# Tuning a nanobody against Nonomuraea profilin

The target was profilin from Nonomuraea, and the sequence used may represent one domain of the protein. The binding site lay mainly on helices near the two ends of its chain, where hydrophobic side chains sat beside acidic ones.

Target sequence: MDVLQHCVDYDVIGSGKFSSAAVIGLDGELLAASEGYAPSPQERHAIVDGFEDLSRVEAAGLKLCGQKFFFISFTGRSLYLKRGPDGAIVVKIKRSIIVAQYVAPIQAPEAGPILESIADELISAGY

The binder was a nanobody (VHH) of 123 residues.

Starting sequence: QVQLQESGGGLVQAGGSLRLSCAASERIFNSFRLGWFRQAPGREREFLAQIGWSSNLTYYAESVKDRTTISRDNAKNTVYLEMNNLNADDTGIYFCAAVPLFGGPDPEEYEYWGQGTQVTVSS

The predicted pose of the binder on its target:
């Protein structure tokens, strides 16, 4: 079983709080993605680079599948971003990066803890 | 050693509620996801709900989602199943089970099972 693909489909999307999700390798490779969701290679590399130099994300946000999200906050491992009423959360763990988008009426206080808990389980399982 | 122990089964009136408990060993509680299944007479085991390491990570079968809550008490190494508005189709043996992290609802993925507790719904 592909743990990352199962995590995207069952844990992230299956929570009912996220509309789209992907897992990206630290080299920018797309490792798993929900149906119909594929950030471009350029978008994935911008995510990876953003964890190396946060100032780029603070100034310009991130583009995800052609849609621009503006920087809101960074926790040391997680980027919280917004695009109008919708948002995205990007979490870097040991060997990968989780990207998840949510749409109104879901908001970060509801969505964030779920994704952070998933990230903790992935780290414990060696990801 | 006892790894998973269900309690709280018995006879319940239709329209009533049940609250089942699953006490887990410290190792299983802290290293596995815990779930609830049931088996009605003449039927296969049916997934009801699963909870991950965090109370935020709860998953439900669509058939019971609107009337079912799974929860965990980390101080007691215990997981609970609450189900409301019971009817005769809810009669069966209820099992607590443990699956490795990121395991899904398929009973064949579950490595540890309790002995089960009988729930009987009368009209």
């Amino acid at each position: 079983m592909d743990v990352l693909q199962h995590c995207v489909d069952y844990d992230v999307i299956g929570s009912g709080k996220f509309s789209s999700a992907a897992v990206i390798g630290l080299d920018g490779e797309l490792l798993a993605a929900s149906e119909g969701y594929a950030p471009s290679p350029q978008e994935r590399h911008a995510i990876v680079d953003g964890f190396e130099d946060l100032s780029r994300v603070e100034a310009a946000g991130l583009k995800l599948c052609g849609q621009k999200f503006f920087f809101i906050s960074f926790t040391g491992r997680s980027l919280y971003l917004k695009r109008g009423p919708d948002g995205a959360i990007v979490v870097k763990i040991k060997r990968s990066i989780i990207v998840a988008q949510y749409v109104a009426p879901i908001q970060a206080p509801e969505a964030g803890p779920i994704l952070e808990s998933i990230a903790d389980e992935l780290i414990s399982a060696g990801y | 050693q006892v790894q998973l122990q269900e309690s709280g089964g018995g006879l319940v009136q239709a329209g009533g509620s049940l609250r089942l408990s699953c006490a887990a060993s410290e190792r299983i509680f802290n290293s596995f996801r815990l779930g609830w299944f049931r088996q009605a007479p003449g039927r296969e085991r049916e997934f009801l709900a699963q909870i991950g390491w965090s109370s935020n990570l709860t998953y439900y079968a669509e058939s019971v989602k609107d009337r079912t809550t799974i929860s965990r008490d980390n101080a007691k190494n215990t997981v609970y199943l609450e189900m409301n508005n019971l009817n005769a189709d809810d009669t069966g043996i209820y099992f607590c089970a443990a699956v490795p992290l990121f395991g899904g609802p398929d009973p064949e993925e579950y490595e540890y099972w309790g002995q089960g507790t009988q729930v009987t719904v009368s009209s």

Residues are numbered sequentially along each chain, not by an antibody scheme. All structures and binding effects described here were predicted by computation, and none was measured.

In the starting model, binder Arg33, in the first complementarity-determining region (CDR1), formed salt bridges with target Asp11 and Glu121. CDR2 lay against target Tyr10 and the helix running through Ile114 and Ser124, while Phe102 of CDR3 touched both helices. Each mutant was made from, and compared with, the best design up to that point, called the parent sequence.

## p.Phe102Arg

The predicted effect of p.Phe102Arg on binding was strongly negative. Binder Phe102 had rested against target Val3, Cys7, Asp11, Glu121 and Leu122, with a backbone hydrogen bond to His6. The arginine mutant could not be placed reliably on the target. Despite the nearby acids, this partly hydrophobic patch probably could not accommodate a charged side chain.

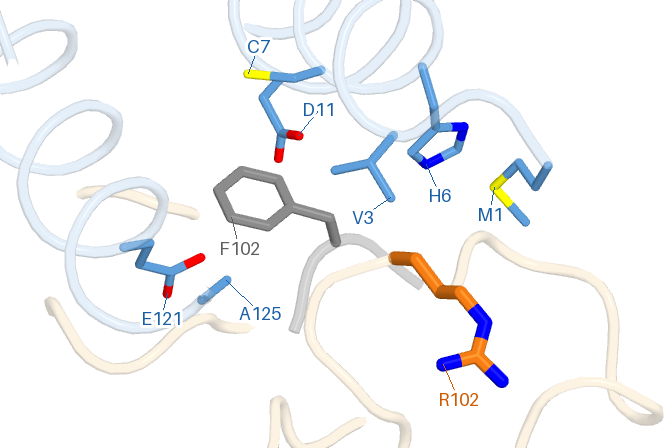
Binder p.Phe102Arg laid onto the parent's pose near target Val3, Cys7, Asp11 and Glu121, with the old side chain gray, the new one orange and target residues blue. Dashes in these pictures mark polar contacts in a single prediction; some don't hold up in repeat predictions, and the text doesn't count them.

## p.Asn56Tyr

With p.Asn56Tyr swapped in, the nanobody ended up a stronger predicted binder. In CDR2, Asn56 had touched target Ile114, whereas tyrosine covered both Pro113 and Ile114. An aromatic ring offers a broad face to proline and aliphatic side chains, which plausibly explained the gain. This mutant became the parent sequence.

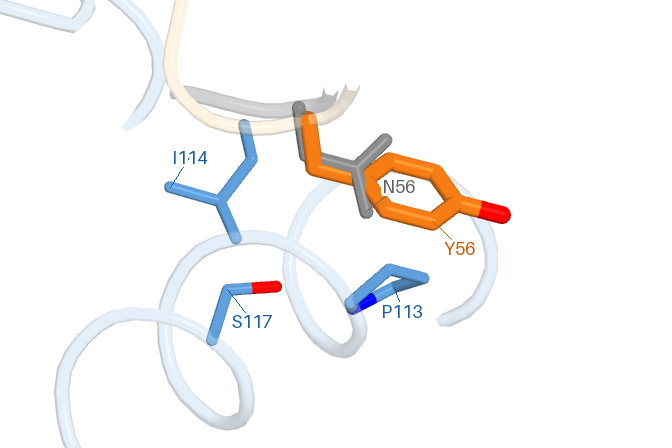
Binder p.Asn56Tyr beside target Pro113, Ile114 and Ser117.

## p.Gly52Ser

The p.Gly52Ser mutant was predicted to bind far more weakly than the parent sequence. Gly52 in CDR2 had only grazed target Glu121, and serine made a hydrogen bond to it. The neighbors shifted, however: binder Tyr56 traded target Ile114 for Ser117, and binder Leu57 left Ser117 and Glu121 for Asp11. The new bond apparently did not pay for the disturbed packing.

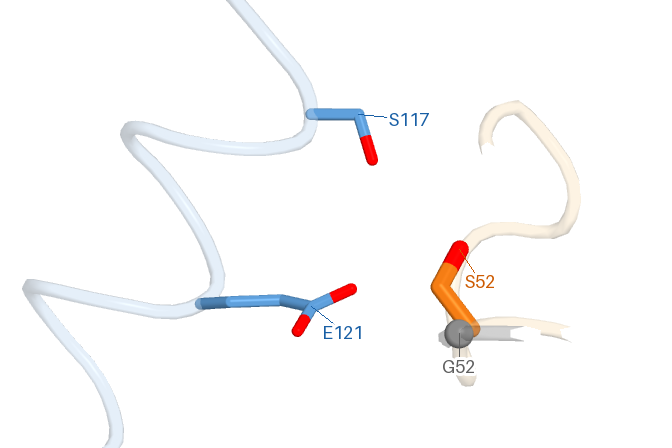
Binder p.Gly52Ser beside target Ser117 and Glu121.

## p.Gly52Gln

Modeling suggested that, upon p.Gly52Gln, the binder lost much of its affinity. Glutamine merely brushed target Asp11 and Glu121. Meanwhile, Glu121 lost its backbone hydrogen bond with binder Trp53 and its contact with Leu57, and binder Tyr59 reached target Gly14 but gave up a hydrogen bond to Asp11. Taken with the serine result, this suggested that the loop needed glycine's small size or backbone freedom.

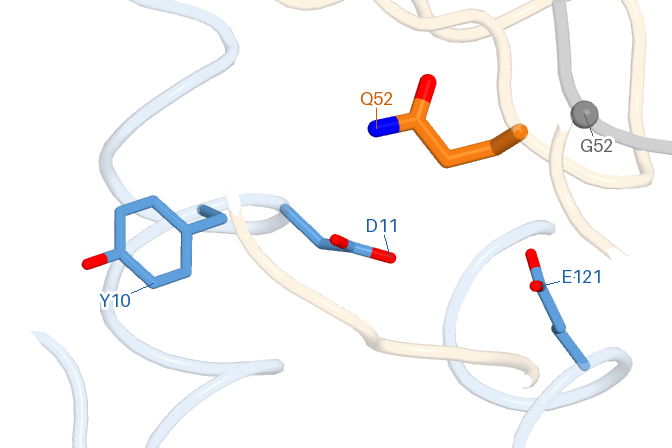
Binder p.Gly52Gln beside target Tyr10, Asp11 and Glu121.

## p.Leu57Phe

For p.Leu57Phe, the computed consequence was much worse binding. Leu57 in CDR2 had nestled against target Ser117, Ile118 and Glu121, and with phenylalanine no dependable bound arrangement emerged. Both residues are hydrophobic, so shape was the likelier problem: a large, flat ring may not have fitted where the branched chain did.

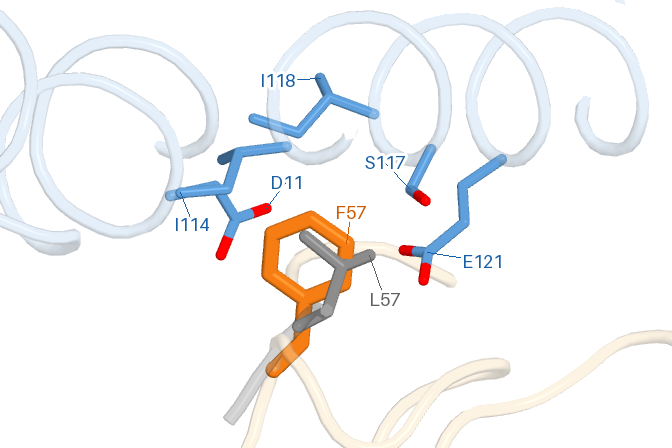
Binder p.Leu57Phe among target Ile114, Ser117, Ile118 and Glu121.

## p.Tyr56Asp and p.Phe102Ala

Consider p.Tyr56Asp with p.Phe102Ala, which together sharply worsened predicted binding. The pair removed the binder ring covering target Pro113 and Ile114 and the one against Val3, Cys7, Glu121 and Leu122, and the mutant had no convincing position on the target. Loss of hydrophobic surface was a reasonable explanation, although the share due to each substitution could not be separated.

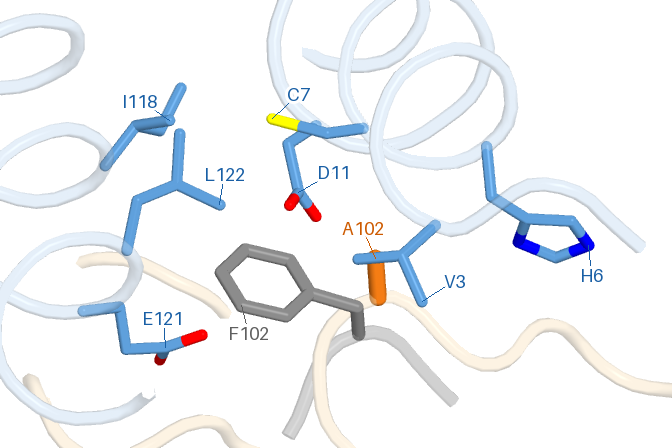
Binder p.Phe102Ala near target Val3, His6, Cys7, Glu121 and Leu122.

## p.Tyr56Met

The effect of p.Tyr56Met on modeled binding was strongly negative. Methionine kept the contact with target Pro113 but not Ile114, and binder Tyr59 stopped packing against target Asp11. Hydrophobicity alone seemed insufficient here, perhaps because a flexible chain could not span both residues as the ring had.

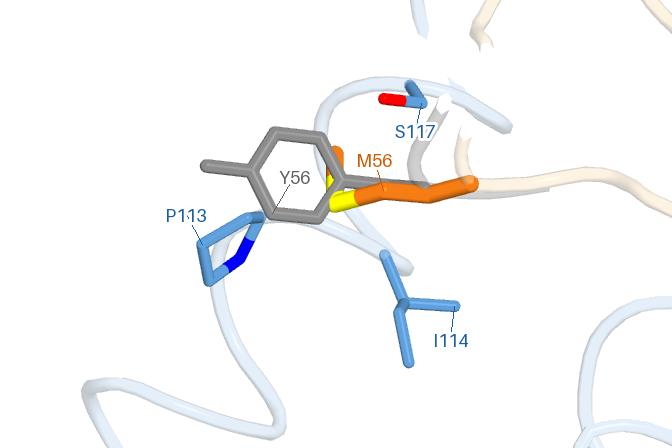
Binder p.Tyr56Met beside target Pro113, Ile114 and Ser117.

## p.Arg33Trp

Swapping in p.Arg33Trp left a far weaker predicted binder. Binder Arg33 had paired with both target Asp11 and Glu121, and the mutant yielded no trustworthy complex. Tryptophan is bulky and neutral, so it probably left these neighboring acids without their countercharge.

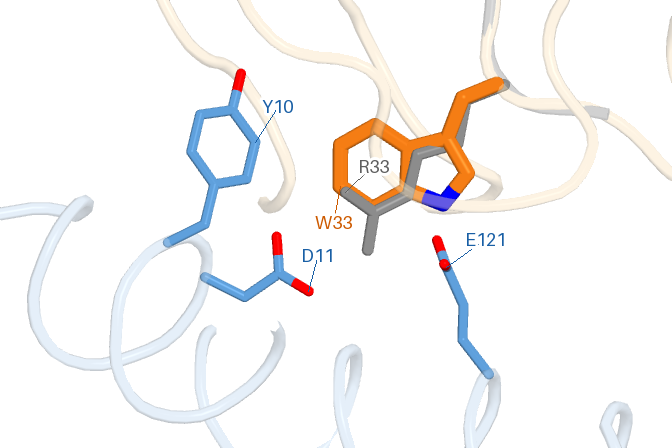
Binder p.Arg33Trp laid onto the parent's pose near target Tyr10, Asp11 and Glu121.

## p.Ser55Asp and p.Phe102Leu

The mutant carrying p.Ser55Asp and p.Phe102Leu was predicted to bind far more strongly than the parent sequence. Binder position 55, in CDR2, made no lasting target contact before or after. Leu102 gave up phenylalanine's contacts with target Val3, His6 and Cys7, kept Glu121 and Leu122, and added Tyr127 and a backbone hydrogen bond to Glu121. Binder Arg33 also gained packing against Glu121, and binder Gln50 gained packing and a hydrogen bond with target Tyr10.

The smaller leucine may have let CDR3 settle toward the target's C-terminal end. Asp55 could have contributed indirectly, however, so the credit belonged to the pair. Both joined Tyr56 in the parent sequence.

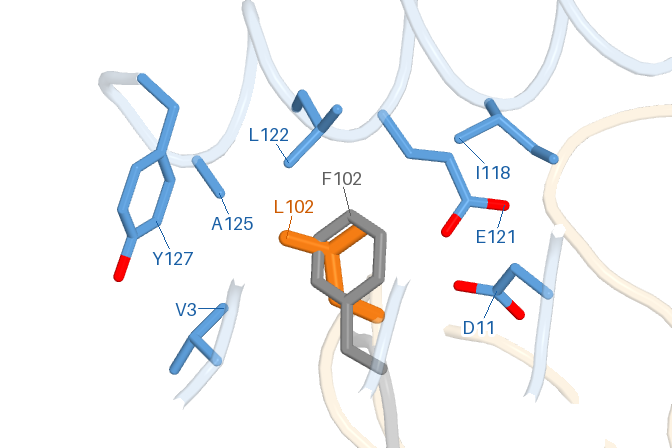
Binder p.Phe102Leu near target Val3, Glu121, Leu122 and Tyr127.

## p.Arg33Pro and p.Tyr56Phe

Modeling suggested that, with p.Arg33Pro and p.Tyr56Phe, affinity fell steeply. No reliable binding geometry was found. Proline could not replace the salt bridges to target Asp11 and Glu121, while phenylalanine retained a ring that might still suit Pro113 and Ile114. Losing binder Arg33 was therefore the likelier cause, though the pair did not isolate it.

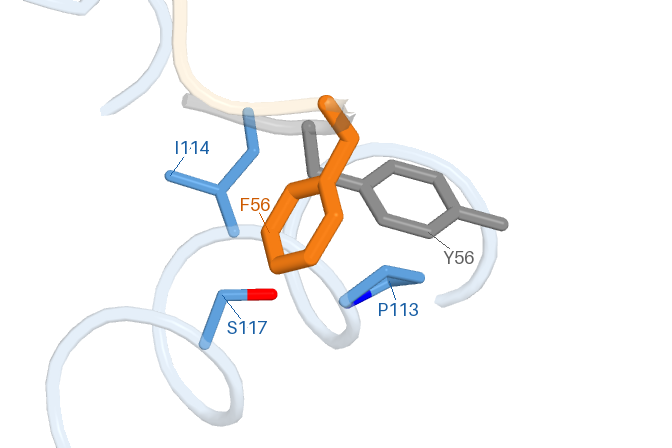
Binder p.Tyr56Phe laid onto the parent's pose near target Pro113, Ile114 and Ser117.

## p.Ser54Asp and p.Tyr56Leu

For p.Ser54Asp combined with p.Tyr56Leu, the prediction was much poorer binding. Asp54 in CDR2 preserved serine's hydrogen bond to target Ser117. Leu56 reached target Pro113 but not Ile114, and binder Arg33 lost its packing against Glu121. The incomplete coverage echoed the methionine mutant, although adding negative charge near an acidic helix might also have hurt.

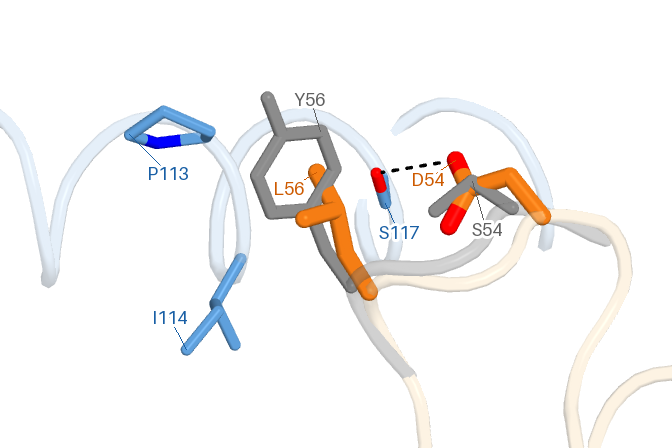
Binder p.Ser54Asp and p.Tyr56Leu beside target Pro113, Ile114 and Ser117.

## p.Trp53Arg

Consider p.Trp53Arg, which improved predicted binding. Trp53 in CDR2 had leaned on target Asp120, Glu121 and Ser124. Arginine gave up that packing, kept the backbone hydrogen bond to Glu121 and added a hydrogen bond to Ser124, while binder Tyr59 gained contacts with target Gly14 and Ser15. A positive, polar side chain probably suited this acidic stretch better, even though no salt bridge appeared. Arg53 was carried into the parent sequence.

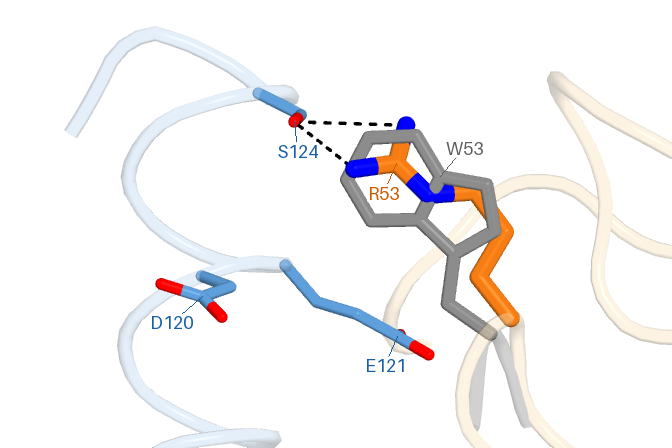
Binder p.Trp53Arg beside target Asp120, Glu121 and Ser124.

## p.Tyr59Phe and p.Leu102Pro

The joint effect of p.Tyr59Phe and p.Leu102Pro on computed binding was strongly negative. Lacking the hydroxyl, Phe59 in CDR2 still touched target Tyr10 and Asp11 but lost the hydrogen bonds to Asp11 and the contacts with Gly14 and Ser15. Pro102 left target Glu121, Leu122, Ala125 and Tyr127 for Met1, Val3 and His6.

New contacts formed, including binder Leu101 with target Leu122, but binder Gln50 lost its hydrogen bond to Tyr10 and Leu57 parted from Ile114. Either substitution could have driven the decline.

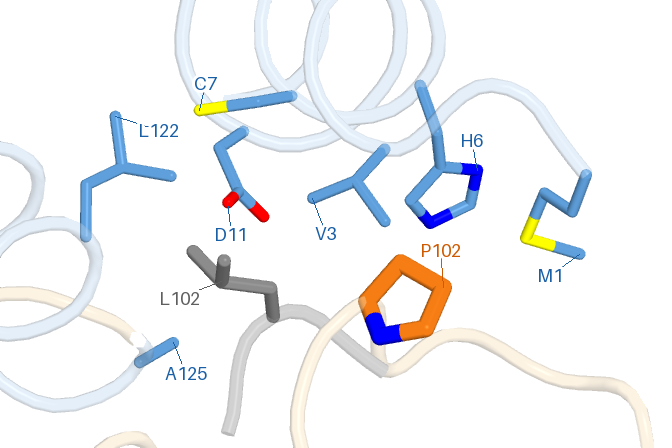
Binder p.Leu102Pro near target Met1, Val3, His6 and Leu122.

## p.Tyr56Asn and p.Leu102Phe

With p.Tyr56Asn and p.Leu102Phe restoring two starting residues, the nanobody became a far weaker predicted binder. Asn56 replaced ring packing with hydrogen bonds to target Ser117 and the Pro113 backbone. Phe102 returned to target Val3, His6 and Cys7, losing Ala125, Tyr127 and the backbone bond to Glu121. Binder Arg33, Gln50 and Leu57 also lost interactions. The result agreed with the earlier gains without separating the two positions.

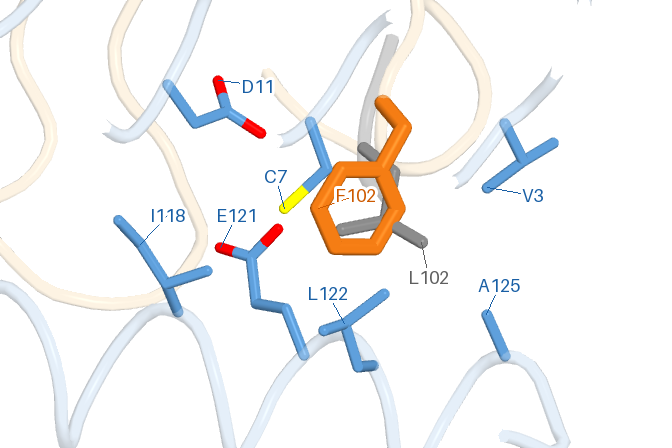
Binder p.Leu102Phe near target Val3, Cys7, Glu121 and Leu122.

## p.Leu102Arg

The p.Leu102Arg mutant was expected to bind far more weakly than the parent sequence. Leucine's contacts with target Glu121, Leu122, Ala125 and Tyr127 vanished, and arginine only skimmed His6. Packing of binder Arg33 against Glu121 and Leu57 against Ile114 was lost too. Arginine had now fared badly here in two backgrounds, suggesting a patch unsuited to its long, charged side chain.

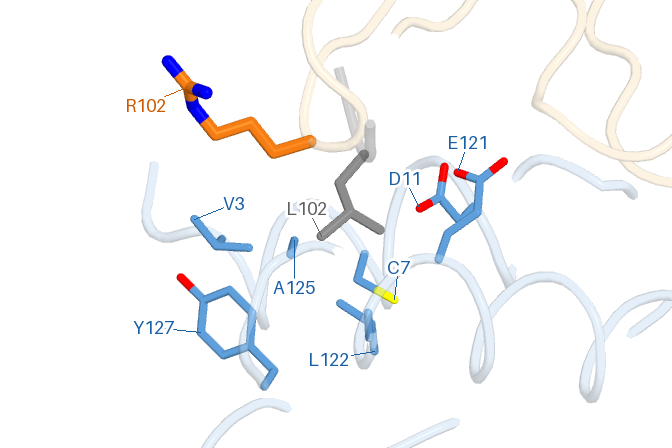
Binder p.Leu102Arg near target Glu121, Leu122, Ala125 and Tyr127.

## The resulting design

The best design carried p.Trp53Arg, p.Ser55Asp, p.Asn56Tyr and p.Phe102Leu. It was predicted to bind far better than the starting nanobody, and its interface was modeled with confidence.

Final sequence: QVQLQESGGGLVQAGGSLRLSCAASERIFNSFRLGWFRQAPGREREFLAQIGRSDYLTYYAESVKDRTTISRDNAKNTVYLEMNNLNADDTGIYFCAAVPLLGGPDPEEYEYWGQGTQVTVSS

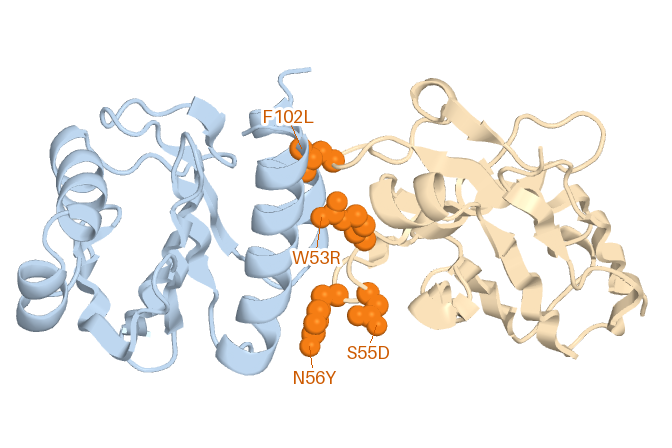
The whole final complex, with the target pale blue, the binder pale orange and side chains that differ from the start shown as orange spheres.

## What this target wants from a binder

The predictions favored positive charge facing the target's acids: binder Arg33 bridging Asp11 and Glu121, and Arg53 hydrogen-bonding to Glu121 and Ser124. They also favored hydrophobic residues of particular shapes, with binder Tyr56 across target Pro113 and Ile114, Leu57 against Ile118 and its neighbors, and Leu102 against Leu122, Ala125 and Tyr127. That leucine's gain was seen only together with Asp55. Hydrogen bonds from binder Gln50, Ser54 and Tyr59 to target Tyr10, Ser117 and Asp11, respectively, supported the modeled interface, though none of these positions was changed alone.

In the binder, the predictions argued against enlarging Gly52, giving up the charge at 33, or placing a flexible aliphatic chain at 56, phenylalanine at 57 or arginine at 102. They also counseled against buying a new hydrogen bond at the cost of the packing around it.